# Reading a minibinder's interface with a DUF309 domain-containing protein

The surface that this binder covers on its target, a DUF309 domain-containing protein, is mostly helical and sets a strongly acidic stretch beside a patch of aromatic and other nonpolar side chains. The minibinder is 74 residues long. Every structure and outcome here is a computed prediction, untested by experiment.

Target sequence: MKLKSEILDKDDLIQEDLFLRGVKAFNERDFFEAHELWEELWSEYNLSDRIFVQGMIQAAVGFYHLFTDNLKGAKSLIQKSLNKLHNGSETIQWSKIHRNIDVEAFVKRLNICLEKLMVISDCSEFNLELVPSIVFTSKSNDG

Starting binder: SEEEELAKAIAKAKKKVRNTPGKIDFNKKNYKWLKKKPQTATNKKTMAANLRRIPELKVELVRLKARLAALQAQ

Structure prediction before any mutation:
């Protein structure tokens, strides 16, 4: 099934590239790069899912703080991320799959991370295996 | 207008120049922090990426400064 990819215009292709590069950076734990790519997407384009992208940015910033030994920043930004990814309550809703990623799994892992962050007193106590990877859910790989 | 589009390009280039030292700093700090953690396969992979990204970002910063200067000369 190739219909949606065949009708994308130039701006949609650029937007998709920024998002996917941000996902790649996030999964490589390059959280500053991920946040910058997604912030460019968020600030330069008229997105129908601005709140979703902002939630992704905040997740990246939260893990940036965790990986730079700032527990307060990590807790704050991951909570803000969850508020946006969990509460798409307006006229635009995220499904369990959005932008071809498994949002449900990502949100579930963010909740686990926040629960742990709320009970530790130092970033060194955090089990880094809990840090999520963003998982693609593809409907076709014949691209 | 061409003047408005140039101003947007300059602002965007300035932001990239301003942010790239932060990317370099993140990779340095993250490497140092992860070095203190158990050396799992995931942590080793991340640390290797940190070390690779630092020189790449330094080269990119030079390119971004040149791009900014070119835009400002128009």
């Amino acid at each position: 099934m190739k219909l949606k990819s065949e009708i994308l215009d130039k701006d949609d292709l650029i937007q998709e590239d920024l998002f996917l590069r941000g996902v790649k950076a996030f999964n490589e734990r390059d959280f500053f790069e991920a946040h910058e790519l997604w912030e460019e997407l968020w600030s330069e384009y008229n997105l129908s899912d601005r709140i979703f992208v902002q939630g992704m940015i905040q997740a990246a910033v939260g893990f940036y703080h965790l990986f730079t030994d700032n527990l307060k920043g990590a807790k704050s930004l991951i909570q803000k991320s969850l508020n946006k990814l969990h509460n798409g309550s307006e006229t635009i809703q995220w499904s369990k799959i959005h932008r071809n990623i498994d949002v449900e799994a990502f949100v579930k892992r963010l909740n686990i991370c926040l629960e742990k962050l709320m009970v530790i007193s130092d970033c060194s106590e955090f089990n880094l295996e809990l840090v999520p990877s963003i998982v693609f859910t593809s409907k076709s790989n014949d691209g | 207008s061409e003047e408005e589009e140039l101003a947007k390009a300059i602002a965007k280039a300035k932001k990239k120049v301003r942010n790239t030292p932060g990317k370099i700093d993140f990779n340095k700090k993250n490497y140092k922090w992860l070095k203190k953690k158990p050396q799992t396969a995931t942590n080793k992979k991340t640390m290797a990426a940190n070390l690779r990204r630092i020189p790449e970002l330094k080269v990119e910063l030079v390119r971004l400064k040149a791009r900014l200067a070119a835009l400002q000369a128009q």

The target's acidic stretch includes Asp30, Glu33, Glu36 and Glu40, and its nonpolar patch includes Phe31, Phe32, Tyr64, Phe67 and Leu128. Each round makes one swap in the working design, the best binder so far.

## Round 1: T46K

Does T46K, in the binder's second helix, make predicted binding tighter or looser?

Result: Far looser, by prediction. The binder's Thr46 rests against the target's Arg29. Lysine puts a positive charge beside that arginine, and repulsion is the likely cost.

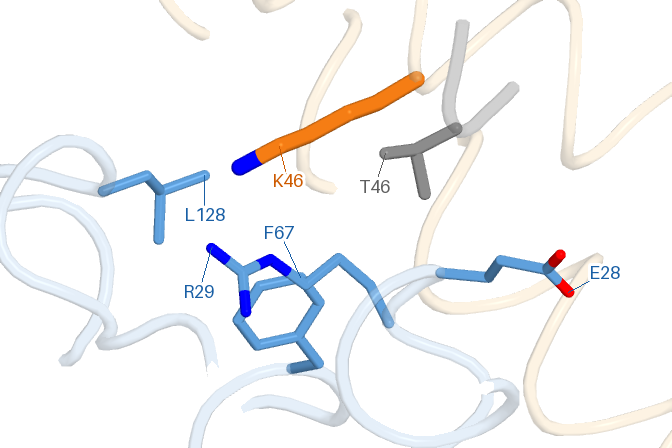
T46K with target Glu28, Arg29, Phe67 and Leu128; close-ups show the old side chain gray, the new one orange and target residues blue. In every panel, a dashed line is a polar contact in that particular model; the text counts only contacts that most of the models share.

## Round 2: R53F

How does R53F, also in the second helix, compare with the working design?

Result: It falls far short in predicted affinity. The binder's Arg53 forms salt bridges with target Asp30 and Glu33. Phenylalanine still lies against Asp30 but cannot pair with either charge, which probably explains the loss.

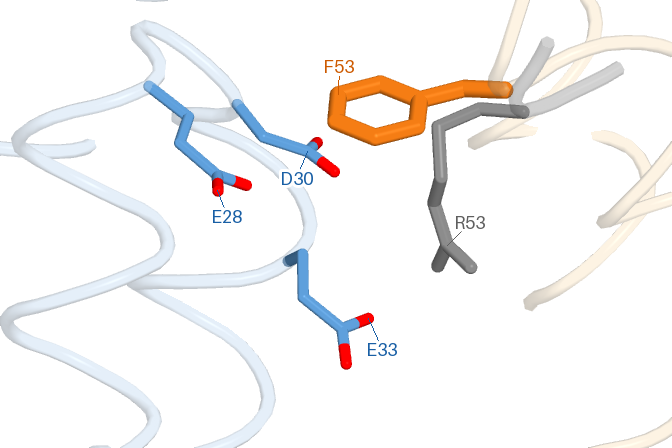
R53F with target Glu28, Asp30 and Glu33.

## Round 3: K16I

What is the verdict on K16I, in the first helix?

Result: Unfavourable, with much weaker binding predicted. The binder's Lys16 only grazes target Glu36 and Glu40, and isoleucine makes no lasting contact. Such light contact hardly explains so large a loss, though lysine may attract these acids from a distance.

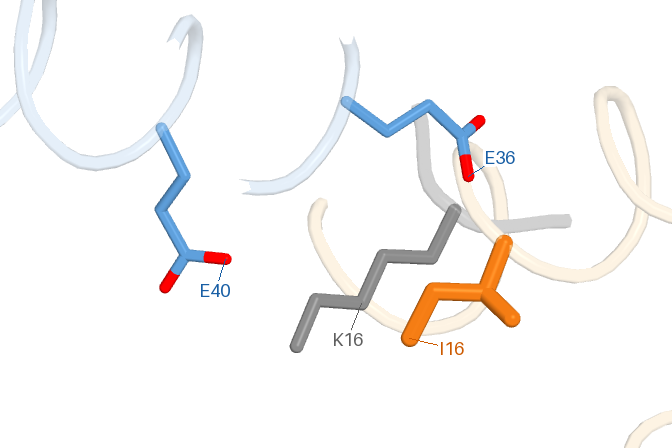
K16I with target Glu36 and Glu40.

## Round 4: R53G

True or false: R53G costs the binder some predicted binding.

Result: True, and the computed loss is large. Glycine has no side chain to replace the salt bridges to target Asp30 and Glu33, and its flexibility may also loosen the second helix.

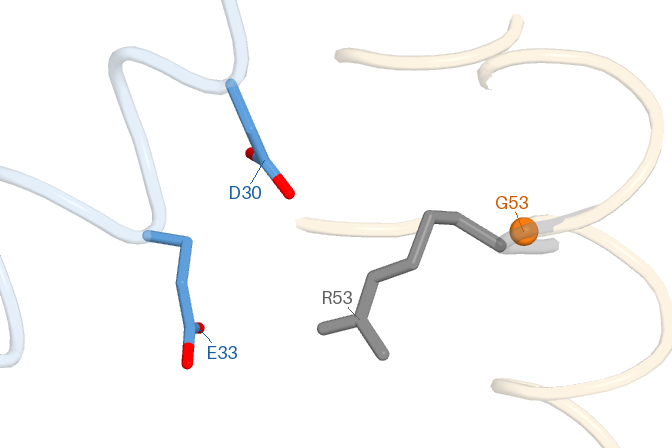
R53G with target Asp30 and Glu33.

## Round 5: K15H

Judge K15H, in the first helix: does modelled binding drop?

Result: Yes, it is predicted to drop. The binder's Lys15 brushes target Glu39, whereas histidine brushes Glu36. Histidine is mostly uncharged at neutral pH, so it plausibly feels less pull from the acidic stretch.

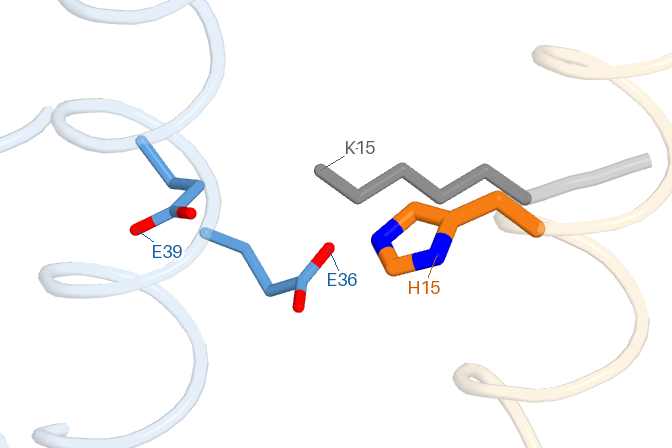
K15H with target Glu36 and Glu39.

## Round 6: K23Y

Should we expect K23Y, in the first helix, to bind more tightly or more loosely?

Result: Much more loosely, as modelled. The binder's Lys23 lies against target Phe32 and forms salt bridges with Glu33 and Glu36. Tyrosine lacks the charge for those bridges, a likely cause, but the variant cannot be placed reliably, so its contacts are unknown.

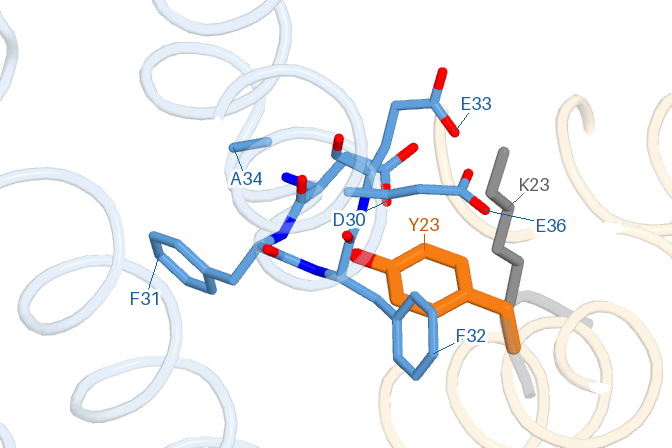
K23Y laid onto the earlier design's pose, with target residues including Phe32, Glu33 and Glu36.

## Round 7: N27F

How does N27F, one helical turn further on, measure up to the working design?

Result: Its computed affinity falls far short. The binder's Asn27 only just reaches target Asp30. A bulky nonpolar ring may suit that charged spot poorly, although the variant's position is too uncertain to show a cause.

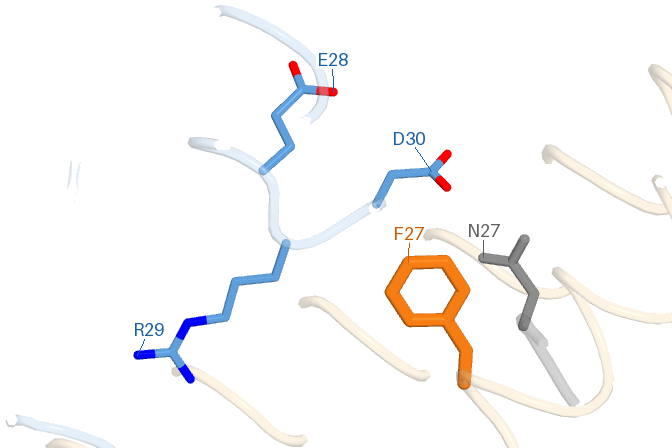
N27F with target Glu28, Arg29 and Asp30.

## Round 8: N30D

What is your verdict on N30D, in the first helix?

Result: Unfavourable, with predicted binding far weaker. The binder's Asn30 sits against target Phe67, and with aspartate no dependable arrangement emerges. A negative charge is plausibly unwelcome beside an aromatic ring on an already acidic target.

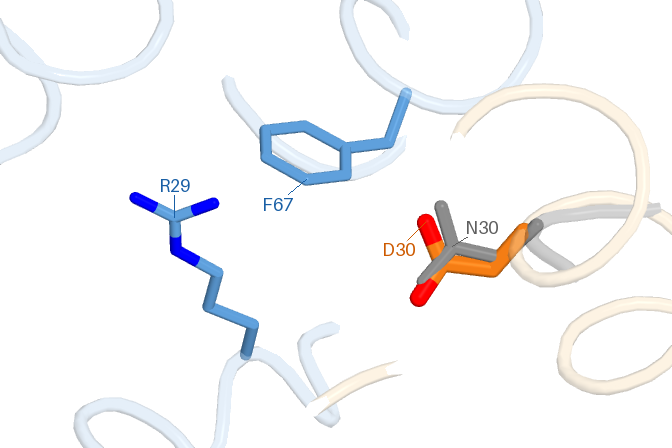
N30D laid onto the earlier design's pose, with target Arg29 and Phe67.

## Round 9: N27R

True or false: N27R gives up some modelled binding.

Result: True, a great deal is predicted to go. Arginine turns asparagine's faint contact with target Asp30 into a salt bridge. However, the binder's Lys23 stops nestling against target Glu33 and Glu36, and its Leu34 leaves target Phe67. As with phenylalanine, a large side chain here may disturb the surrounding fit.

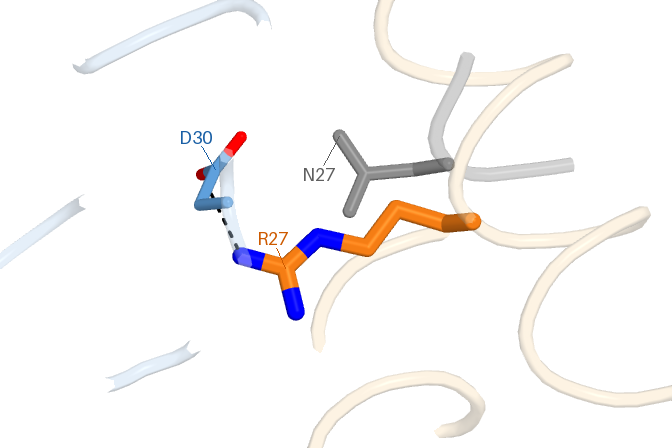
N27R with target Asp30.

## Round 10: R53V

Consider R53V: does computed binding fall?

Result: Yes, the predicted fall is steep, so the starting binder remains the working design. Valine holds no stable contact where arginine bridges target Asp30 and Glu33. Phenylalanine, glycine and valine all fare badly, suggesting that this design depends on a long, positive side chain here.

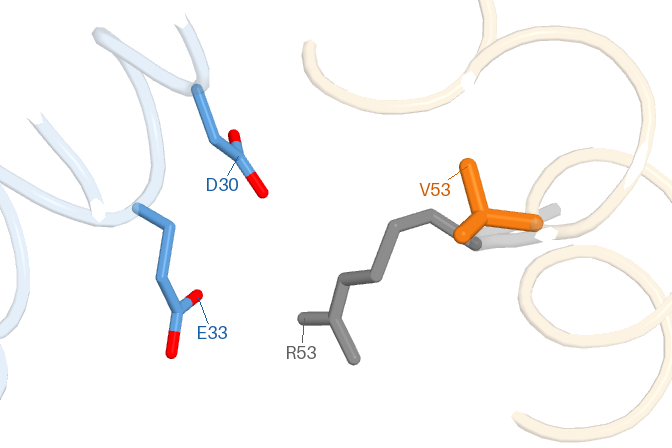
R53V with target Asp30 and Glu33.

## Round 11: A49R

Does A49R, in the second helix, tighten or loosen predicted binding?

Result: Predicted binding tightens, and A49R enters the working design. The binder's Ala49 has no regular partner. Arginine reaches the target, hydrogen-bonding to the backbone of Glu28 and Arg29 and forming a salt bridge with Asp30. These links probably supply the gain. Meanwhile, the binder's Thr42 replaces Thr46 against target Arg29.

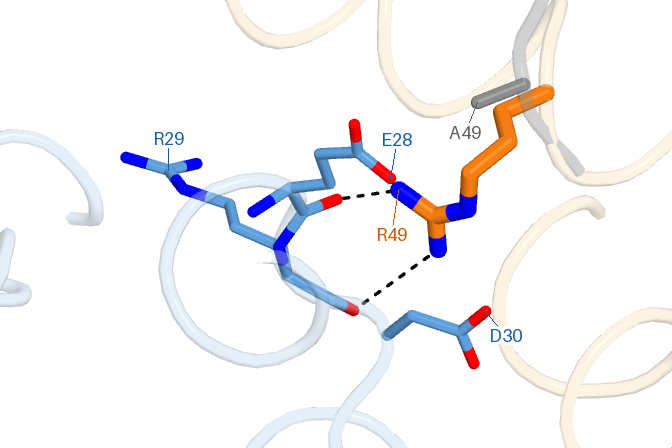
A49R with target Glu28, Arg29 and Asp30.

## Round 12: W33F

How does W33F, in the first helix, compare with the working design?

Result: It comes out ahead in predicted affinity and is carried forward. Like tryptophan, phenylalanine lies against target Phe67, Asp69, Cys123 and Leu128, but it no longer meets Leu66. The smaller ring may fit more comfortably, though the contacts alone do not explain the gain.

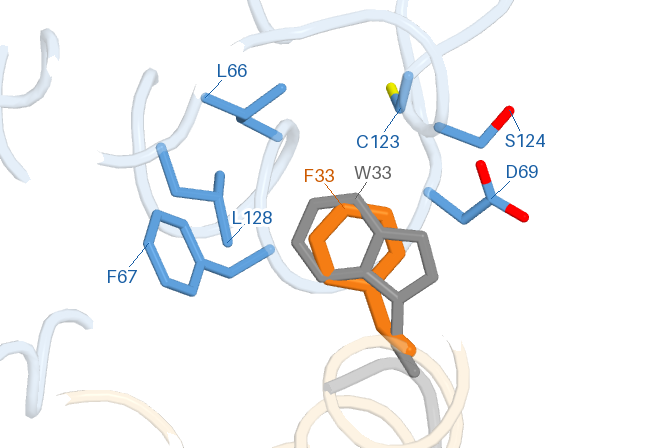
W33F with target Leu66, Phe67, Asp69, Cys123, Ser124 and Leu128.

## Round 13: F26K

What is the verdict on F26K, in the first helix?

Result: Unfavourable, with much weaker computed binding. The binder's Phe26 nestles against target Phe32, Tyr64 and Thr68. With lysine, the binder sits differently and the new side chain forms a salt bridge with target Glu39, apparently a poor substitute for aromatic packing.

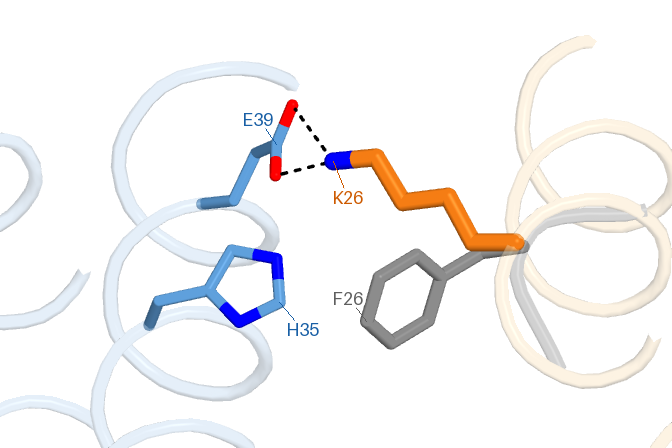
F26K, with the old binder laid onto the new pose, beside target His35 and Glu39.

## Round 14: N30F

True or false: N30F sacrifices some predicted binding.

Result: False; modelled binding stays about the same, and the swap is not kept. The binder's Asn30 now touches target Phe67 and hydrogen-bonds to its backbone. Phenylalanine gives up that bond while leaning on target Arg29 and Phe67, seemingly an even trade.

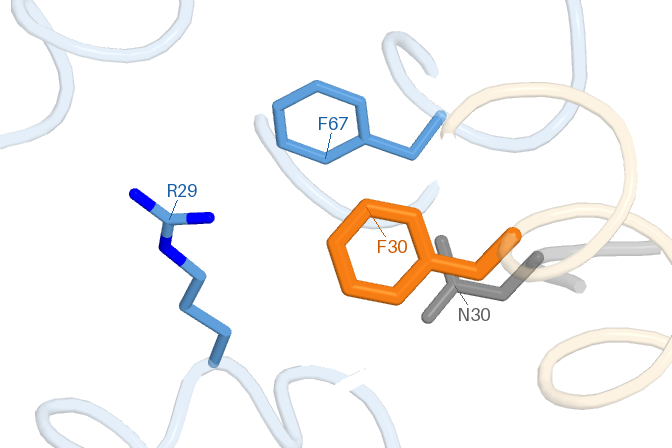
N30F with target Arg29 and Phe67.

## Round 15: R49Y

Judge R49Y: does modelled binding decline?

Result: Yes, a decline is predicted. Tyrosine lies against target Glu28 and Asp30 and hydrogen-bonds to Asp30. It lacks arginine's salt bridge and its bonds to the backbone of target Glu28 and Arg29, and either loss could matter.

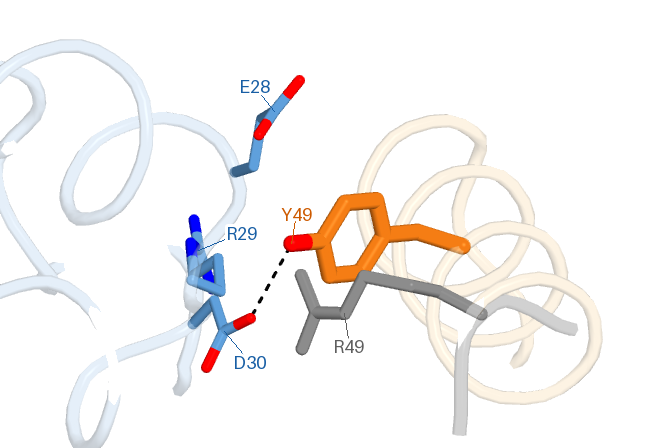
R49Y with target Glu28, Arg29 and Asp30.

## Round 16: R49Q

Would you expect R49Q to bind more tightly or more loosely?

Result: Neither; it is predicted to bind about as well, and the binder's Arg49 stays. Glutamine loses the salt bridge to target Asp30 but keeps the hydrogen bond to the Glu28 backbone. Since tyrosine lacks that bond, reaching the backbone seems to matter more here than charge.

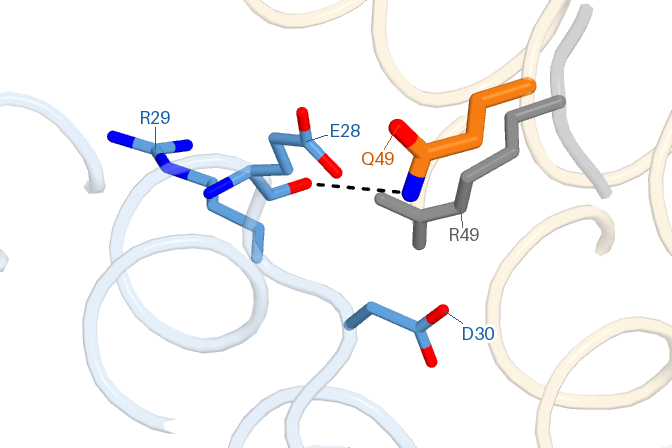
R49Q with target Glu28, Arg29 and Asp30.

## Round 17: N30S

How does N30S fare against the working design?

Result: It does better in computed affinity and is adopted. Serine gives up asparagine's backbone bond and only skims target Phe67, while the binder's Phe26 gains contact with target Asp30, Phe31 and Phe67. A small neutral neighbour may let that ring settle. N30F also brings Phe26 to Asp30 and Phe31 without a gain, so its contact with Phe67 may make the difference.

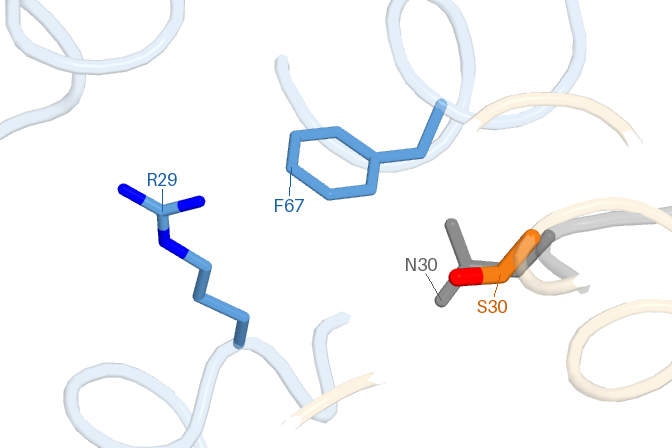
N30S with target Arg29 and Phe67.

## Round 18: T42S

What is your verdict on T42S, in the second helix?

Result: Neutral. Predicted binding is essentially unchanged, so the binder keeps Thr42. Threonine rests against target Arg29, whereas serine hydrogen-bonds to it and the binder's Thr46 takes up the packing. The arrangements appear equally serviceable.

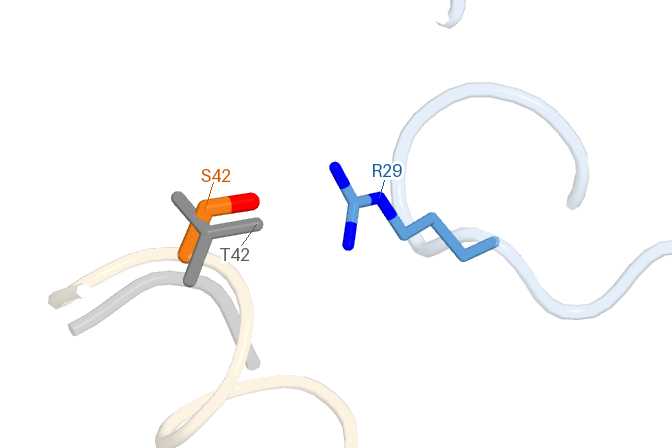
T42S with target Arg29.

## The design with A49R+W33F+N30S

The best design overall carries A49R+W33F+N30S and is predicted to bind far better than the starting binder.

Final sequence: SEEEELAKAIAKAKKKVRNTPGKIDFNKKSYKFLKKKPQTATNKKTMARNLRRIPELKVELVRLKARLAALQAQ

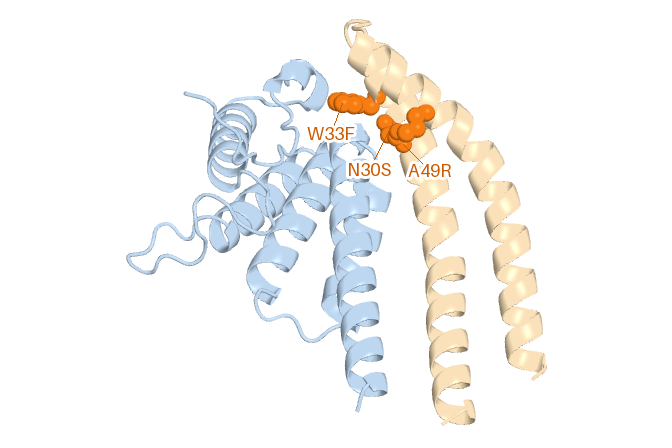
The whole final complex, with the target pale blue, the binder pale orange and the side chains changed by A49R+W33F+N30S as orange spheres.

## What does this target want from a binder?

On the nonpolar patch, the predictions favor aromatic rings: binder Phe26 against target Phe31, Phe32, Tyr64 and Phe67, and binder Phe33, in preference to tryptophan, against target Phe67, Cys123 and Leu128. Between them, at binder position 30, small neutral serine does best of the residues tried.

Along the acidic stretch, they favor positive charge. Binder Lys23 pairs with target Glu33 and Glu36, and binder Lys15 and Lys16 seem to count despite little direct contact. The binder's Lys12, Asn19, Lys37 and Asn43 add polar links that no swap tests.

Binder position 49 appears to need a long hydrogen-bond donor, arginine or glutamine, that reaches the target's Glu28 backbone. Binder Arg53 matters in the starting design, but it is not among the final contacts, so its role alongside Arg49 is uncertain.

The predictions disfavor stripping positive charge from the binder opposite the acidic stretch, and they disfavor bulk at its position 27, aspartate at 30, and lysine at 26 or 46. A new salt bridge is no assurance of better predicted binding when packing is lost along the way.